The target is the TetR-like C-terminal domain-containing protein from Bacillaceae, or possibly just one domain of it. The site is mostly helical, with aromatic and aliphatic side chains lying among a few lysines and other polar residues.

Target sequence: MFEHVFLYAKFYKITIHSNVLPGFQNKICQVLKNLVLQDLTTKSGLLKNINPEIFSSYIAYAIFGLIVEWVNGNYSYTPAYMSEQLIGILSYTTFIT

The starting design was a three-helix minibinder of 63 residues: PSEEEREVARRAAEVLRRAARGEPLDEEEADEAIEEFLRRGFIRGDVDPEIAEEVDRILEDLD

The two are predicted to dock like this:
């Protein structure tokens, strides 16, 4: 995920910094939501009292926010570091709830 | 995988280039091109440096 964004850095910088593709944010968030939702259904773990659709939307927008911050920071972190941070954040969130 | 990956990436770059230059676009074809590029990148993790350089050349003049 982050490696793809980094490899295509110019594409993502243009689309995120400008409004040349007005539906781009909605489109990337929808792709991310579907990815997260698919992962939940294949891992057979039902979140206790949490709607999978709402959870997937929450995670999708969180990932998109990290991508936006990373792009705005001119890709100052490696793709591997960004992936490690995301995994850590998700693990931390589940622990405190 | 490189032939299909190349076409998907090239189409997305061309959509972006045309949009940025104010050139006519078929909205439905443009949406499909961008969505497929995003799915392959985020789901399959397509990462070919040679294809990425081709995309950068297509986008080179957008500043």
């Amino acid at each position: 995920m982050f490696e793809h964004v980094f490899l295509y850095a110019k594409f993502y910088k243009i689309t995120i910094h400008s409004n040349v593709l007005p539906g781009f944010q909605n489109k990337i968030c929808q792709v991310l939501k579907n990815l997260v939702l698919q992962d939940l259904t294949t891992k057979s773990g039902l979140l206790k009292n949490i709607n999978p659709e709402i959870f997937s939307s929450y995670i999708a927008y969180a990932i998109f926010g990290l991508i936006v911050e990373w792009v705005n920071g001119n890709y100052s972190y490696t793709p591997a570091y960004m992936s490690e941070q995301l995994i850590g954040i998700l693990s931390y969130t589940t622990f405190i709830t | 995988p490189s032939e299909e990956e190349r076409e998907v990436a090239r189409r997305a770059a061309e959509v972006l280039r045309r949009a940025a230059r104010g050139e006519p676009l078929d909205e439905e074809e443009a949406d499909e091109a961008i969505e497929e590029f995003l799915r392959r990148g985020f789901i399959r993790g397509d990462v070919d440096p040679e294809i990425a350089e081709e995309v950068d050349r297509i986008l080179e003049d957008l500043d």

All structures and binding effects here are model predictions, and experiments might show something different. Each step mutated the running best, and mutations carried forward only where stated.

## Step 1: L59Q

Binder L59, in helix 3, packed against target K10, F11 and I14 and hydrogen-bonded to K10 through the backbone. With L59Q, predicted engagement faded sharply. No reliable pose emerged, suggesting that a polar amide is a poor substitute for leucine on this greasy patch.

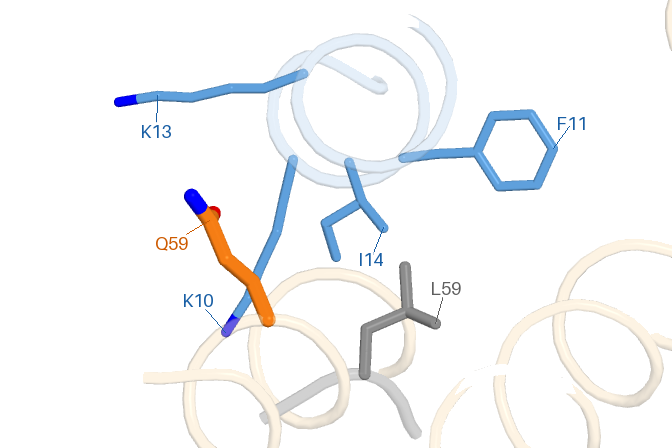
L59Q overlaid on the earlier pose near target K10, F11 and I14, with the old side chain gray, the new one orange and target residues blue. Only one of the repeated predictions is pictured each time, with dashes for its possible hydrogen bonds; the text goes by what most predictions agree on, which may be fewer bonds.

## Step 2: L16D

Binder L16, in helix 1, lay against target F11, I14, T15, V20 and L21. The predicted effect of L16D on binding was negative. Aspartate hydrogen-bonded to T15 but lost V20 and L21, and that bond probably could not repay the cost of putting a charge among hydrophobic residues.

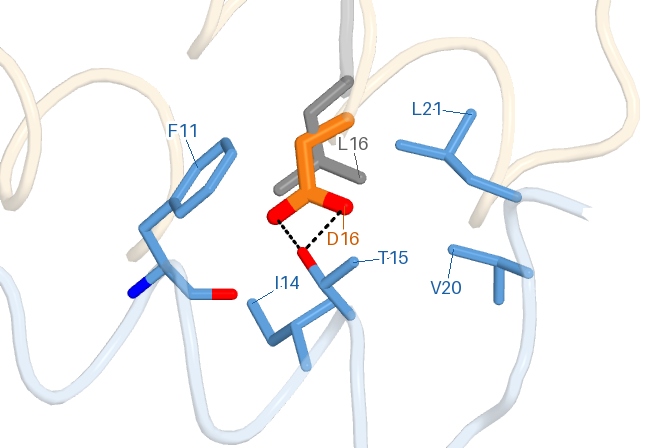
L16D beside target F11, I14, T15, V20 and L21.

## Step 3: V55R

Binder V55, in helix 3, rested on target Y8. V55R made a far weaker predicted hit than the running best. The complex could not be placed with confidence, perhaps because a long, charged arginine does not fit where valine met the ring.

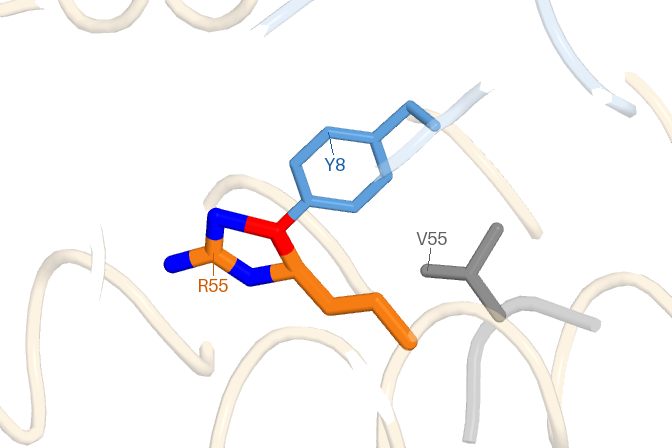
V55R beside target Y8.

## Step 4: A12W and R39Y

Binder A12 (helix 1) touched target F11, and binder R39 (helix 2) touched target V31. Together, A12W and R39Y were predicted to make a poorer binder. Tryptophan only grazed Y8 and F11, while tyrosine found no lasting partner. Neither ring added useful packing, though either could have caused the decline.

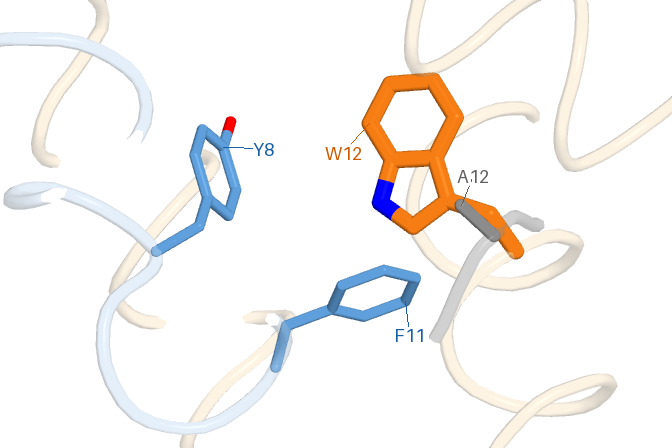
A12W beside target Y8 and F11.

## Step 5: L38K

Binder L38, in helix 2, nestled among target Y12, F24, K27, I28 and V31. L38K left the modelled hold much looser. There was no dependable pose, plausibly because lysine brought a positive charge into a hydrophobic pocket already bordered by K27.

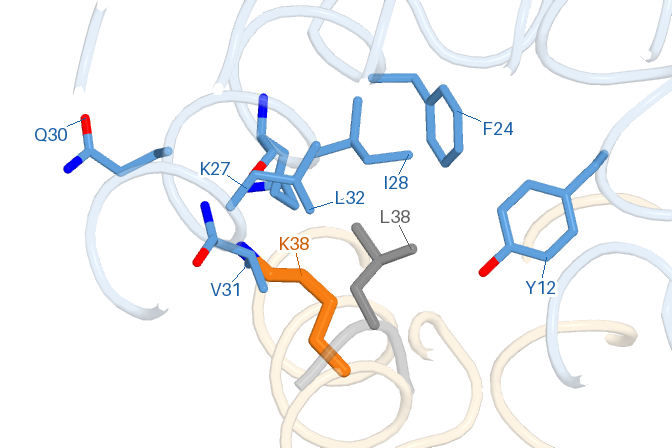
L38K overlaid on the earlier pose among target Y12, F24, K27, I28 and V31.

## Step 6: V47S and I51V

Binder V47, in a loop, contacted target E3, H4 and L7, while binder I51 in helix 3 just brushed target Y8. Judged against the running best, V47S with I51V improved predicted binding, and both carried forward. Serine only skimmed L7, valine still brushed Y8, and binder L59 lost its hydrogen bond. These contacts do not explain the gain.

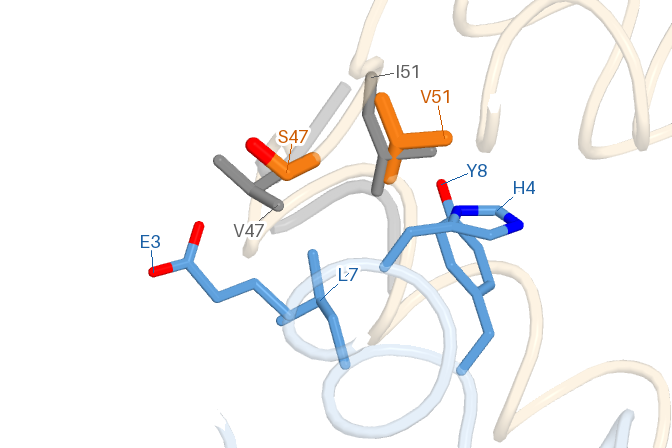
V47S and I51V near target E3, H4, L7 and Y8.

## Step 7: L38V and L62I

Binder L38 now touched target Y12, F24, K27 and I28, and binder L62, in the terminal loop, touched target I14. With L38V and L62I, predicted engagement faded. Isoleucine kept I14, but valine reached only V31, and the salt bridge from binder D31 to target K27 disappeared. An underfilled pocket is a plausible cause, although the mutations were not separated.

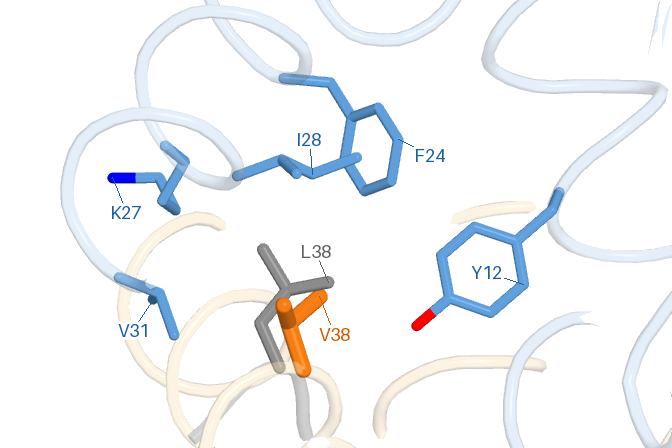
L38V among target Y12, F24, K27, I28 and V31.

## Step 8: R18K

Binder R18, in helix 1, had no persistent contact with the target. The computed effect of R18K was about neutral, and arginine stayed. Lysine found no partner either, as one might expect of a like-charged swap away from the interface.

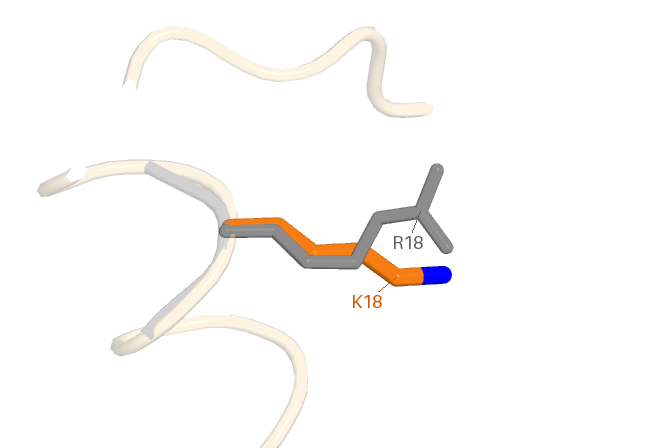
R18K, with no target residue near enough to draw.

## Step 9: A12V

Binder A12 sat against the ring of target F11. A12V gave a weaker predicted hit. Valine still met F11, but binder I43 lost target V31. The extra bulk may have shifted the fit, and a β-branched residue also suits a helix less well than alanine does.

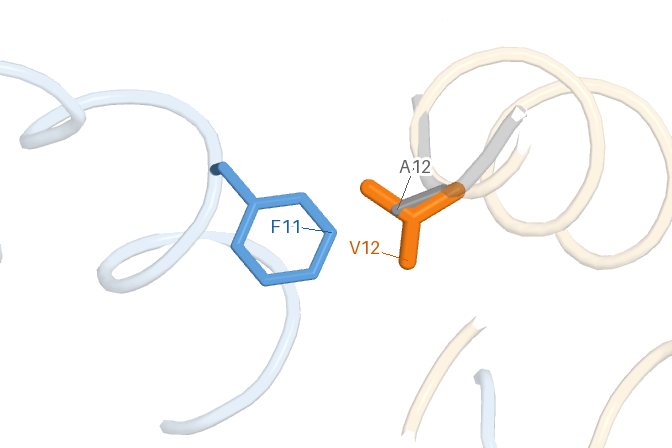
A12V beside target F11.

## Step 10: L38R and F42M

Binder L38 filled its pocket by target F24. One turn along, binder F42 contacted target M1, H4, V5, Y12, I28, V31, L32 and I67. L38R with F42M was predicted to make a far poorer binder. No trustworthy pose was found. Arginine may have repeated lysine's problem, so methionine's own effect remains unknown.

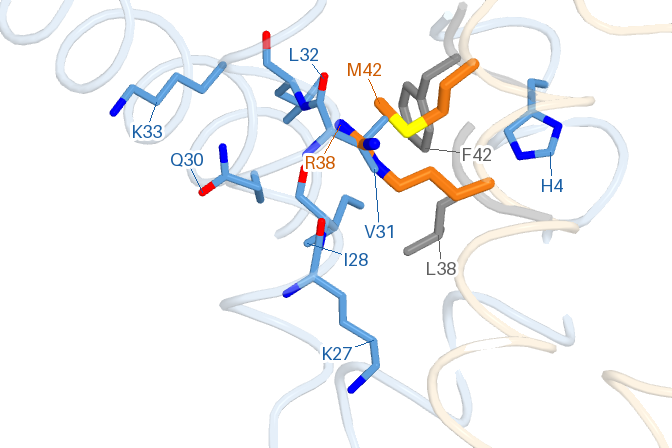
L38R and F42M overlaid on the earlier pose near target H4, K27, I28, V31 and L32.

## Step 11: F42Y

Binder F42 reached into the hydrophobic hollow around target V5, I28 and I67. F42Y loosened the predicted hold. Tyrosine gained a hydrogen bond to Y12 but lost I28 and I67, and binder F37 parted from target Y12. Accommodating the hydroxyl seems to have cost more in packing than the bond returned.

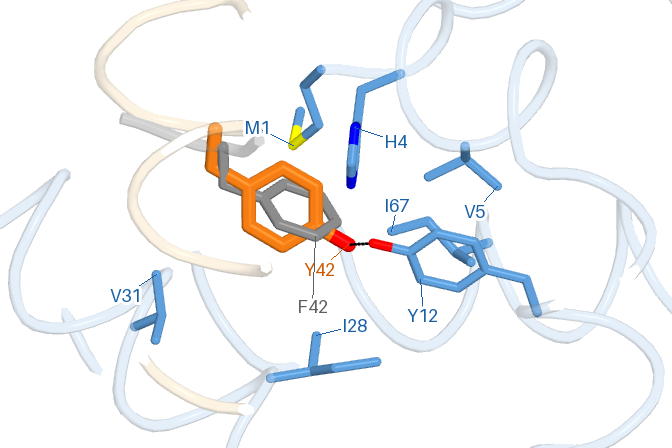
F42Y among target M1, H4, V5, Y12, I28, V31 and I67.

## Step 12: G41L

Binder G41, in helix 2, made only glancing contact with target H4. G41L diminished modelled binding. Leucine formed a backbone hydrogen bond with H4, but binder L38 and F42 both lost target Y12, hinting that the added side chain unseated its neighbors.

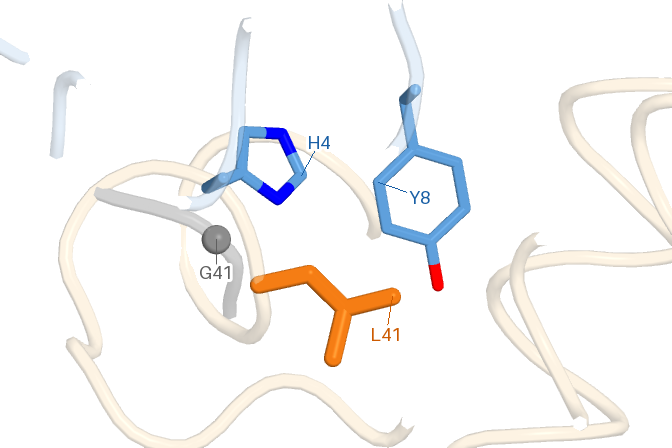
G41L near target H4 and Y8.

## Step 13: D48S and L62I

Binder D48, in a loop, lightly touched target L7 and Y8, and binder L62 leaned on target I14. With D48S and L62I, predicted engagement intensified, and the pair joined the running best. Serine remained peripheral, while isoleucine kept I14 and added a backbone hydrogen bond with K10. That bond or the removal of a charge near L7 may have helped, but neither mutation was tested alone.

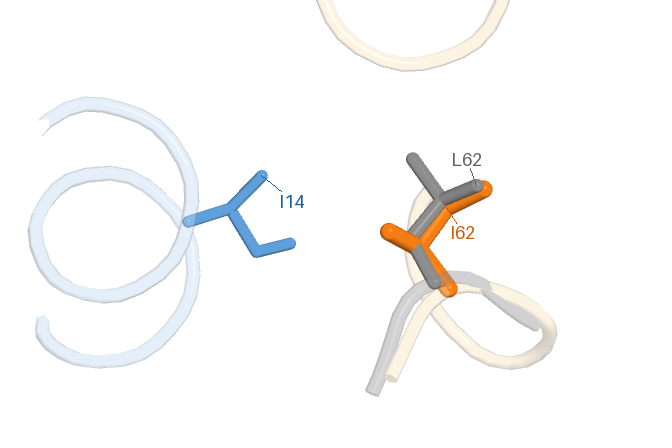
L62I beside target I14.

## Step 14: L16N and V51M

Binder L16 covered target F11, I14, T15 and L21, while binder V51 skimmed target Y8. The predicted effect of L16N with V51M was negative. Asparagine hydrogen-bonded to T15 and the F11 backbone but lost L21, and methionine still only skimmed Y8. This echoes L16D, where a polar residue also fared poorly, though V51M may have contributed.

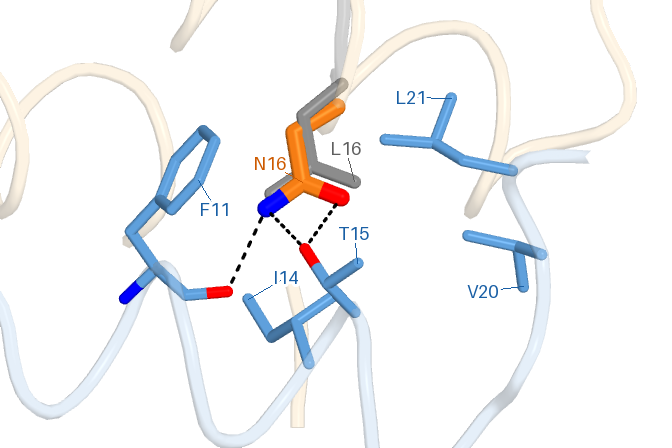
L16N beside target F11, I14, T15, V20 and L21.

## Step 15: A20L

Binder A20, in helix 1, was only just in touch with target V20. A20L produced a weaker hit in the prediction. Leucine packed against I14 and V20, but binder L59 lost I14 and binder I62 lost its bond to K10. The new contacts apparently displaced existing ones.

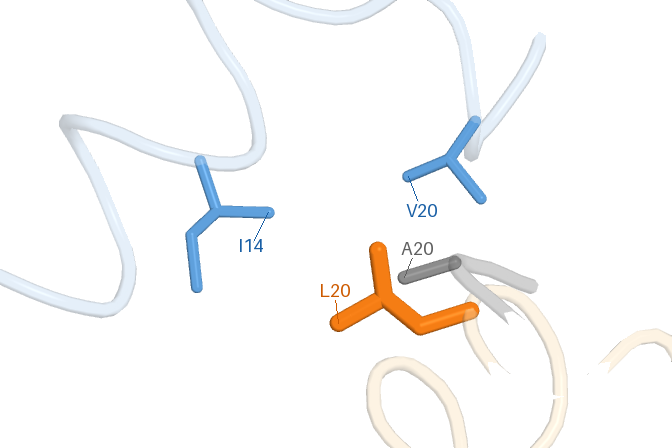
A20L beside target I14 and V20.

## Step 16: E35M

Binder E35, in helix 2, lay along target K27. Against the running best, E35M was predicted to make a better binder, and it was kept. Methionine retained K27 and also reached V31, probably extending the hydrophobic seal beside binder L38.

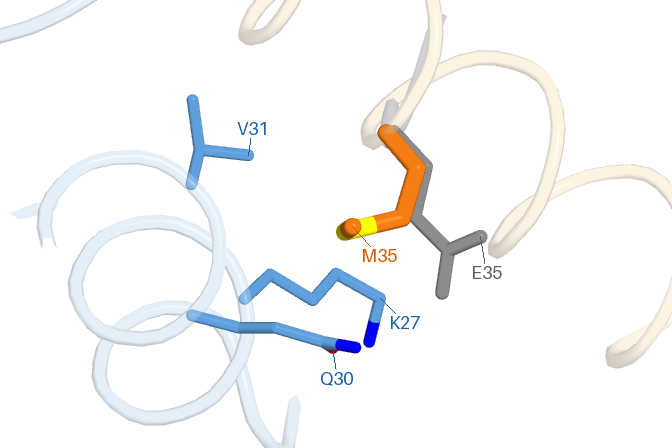
E35M near target K27, Q30 and V31.

## Step 17: A12F and L38E

Binder A12 faced target F11, and binder L38 contacted target Y12, F24, K27, I28 and V31. A12F with L38E left the computed hold far looser, with no credible pose. Both a crowded position 12 and a buried charge at 38 would fit earlier steps, so the blame cannot be divided.

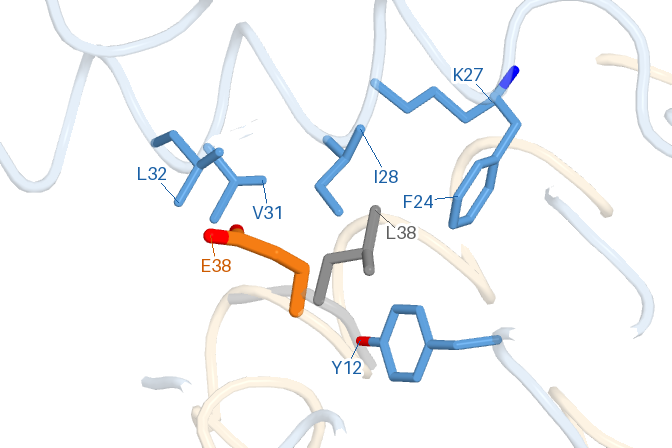
L38E overlaid on the earlier pose among target Y12, F24, K27, I28 and V31.

## Step 18: M35D

Binder M35 spanned target K27 and V31. Judged against the running best, M35D reduced predicted binding. Aspartate hardly reached either residue. Despite the nearby lysine, length and nonpolar surface seem to matter more here than opposite charge.

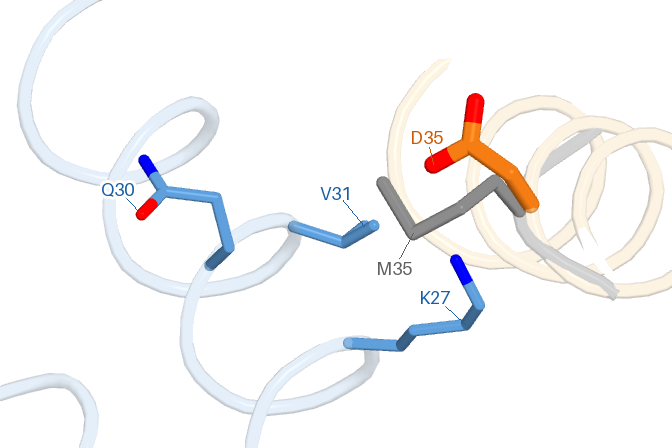
M35D near target K27, Q30 and V31.

## Step 19: L16V

Binder L16 again rested on target F11, I14, T15 and L21. With L16V, predicted engagement stayed about steady, and leucine was retained. Valine gave up L21, which binder V15 and A19 picked up. Since those neighbors did the same for L16D, staying nonpolar was probably what made the difference.

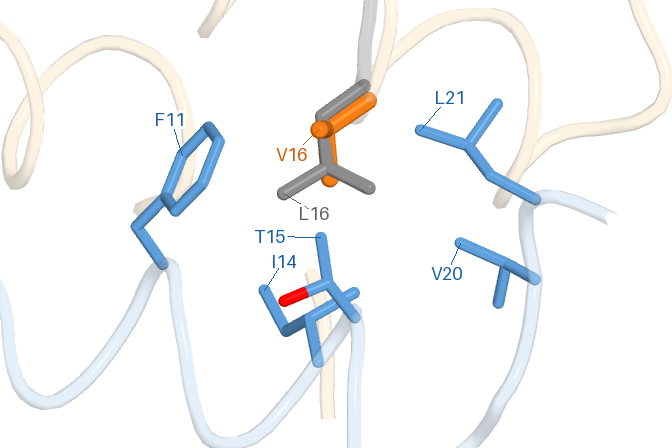
L16V beside target F11, I14, T15, V20 and L21.

## The overall best

The best design came from step 16 and carried E35M, V47S, D48S, I51V and L62I. It was predicted to bind far better than the start, with a confidently modelled interface.

Final sequence: PSEEEREVARRAAEVLRRAARGEPLDEEEADEAIMEFLRRGFIRGDSSPEVAEEVDRILEDID

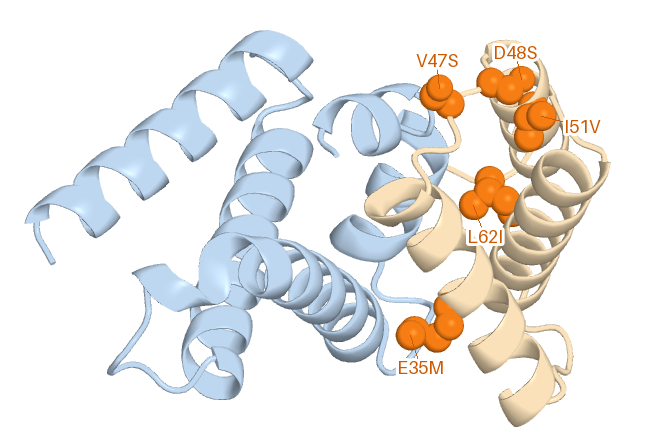
The final complex, with the target pale blue, the binder pale orange and side chains that differ from the start as orange spheres.

## What this target wants

The predictions favor a hydrophobic core on binder helix 2: leucine at 38 against target Y12, F24 and I28, and phenylalanine at 42 reaching toward target V5 and I67. Binder I34 and F37 flank that core and D31 pairs with target K27, though these three were never varied. Methionine at 35 is favored over either acidic residue.

Around target Y8, F11 and I14, the predictions prefer alanine at binder position 12, leucine or valine at 16, valine at 55 and leucine at 59. At the edges, they favor S47 with V51 and S48 with I62, each supported only as a pair.

They disfavor charged or polar replacements at 16, 38, 55 and 59, a hydroxyl on the ring at 42, and extra bulk at 12, 20 and 41. On this surface, a new hydrogen bond was generally not worth the loss of existing hydrophobic packing.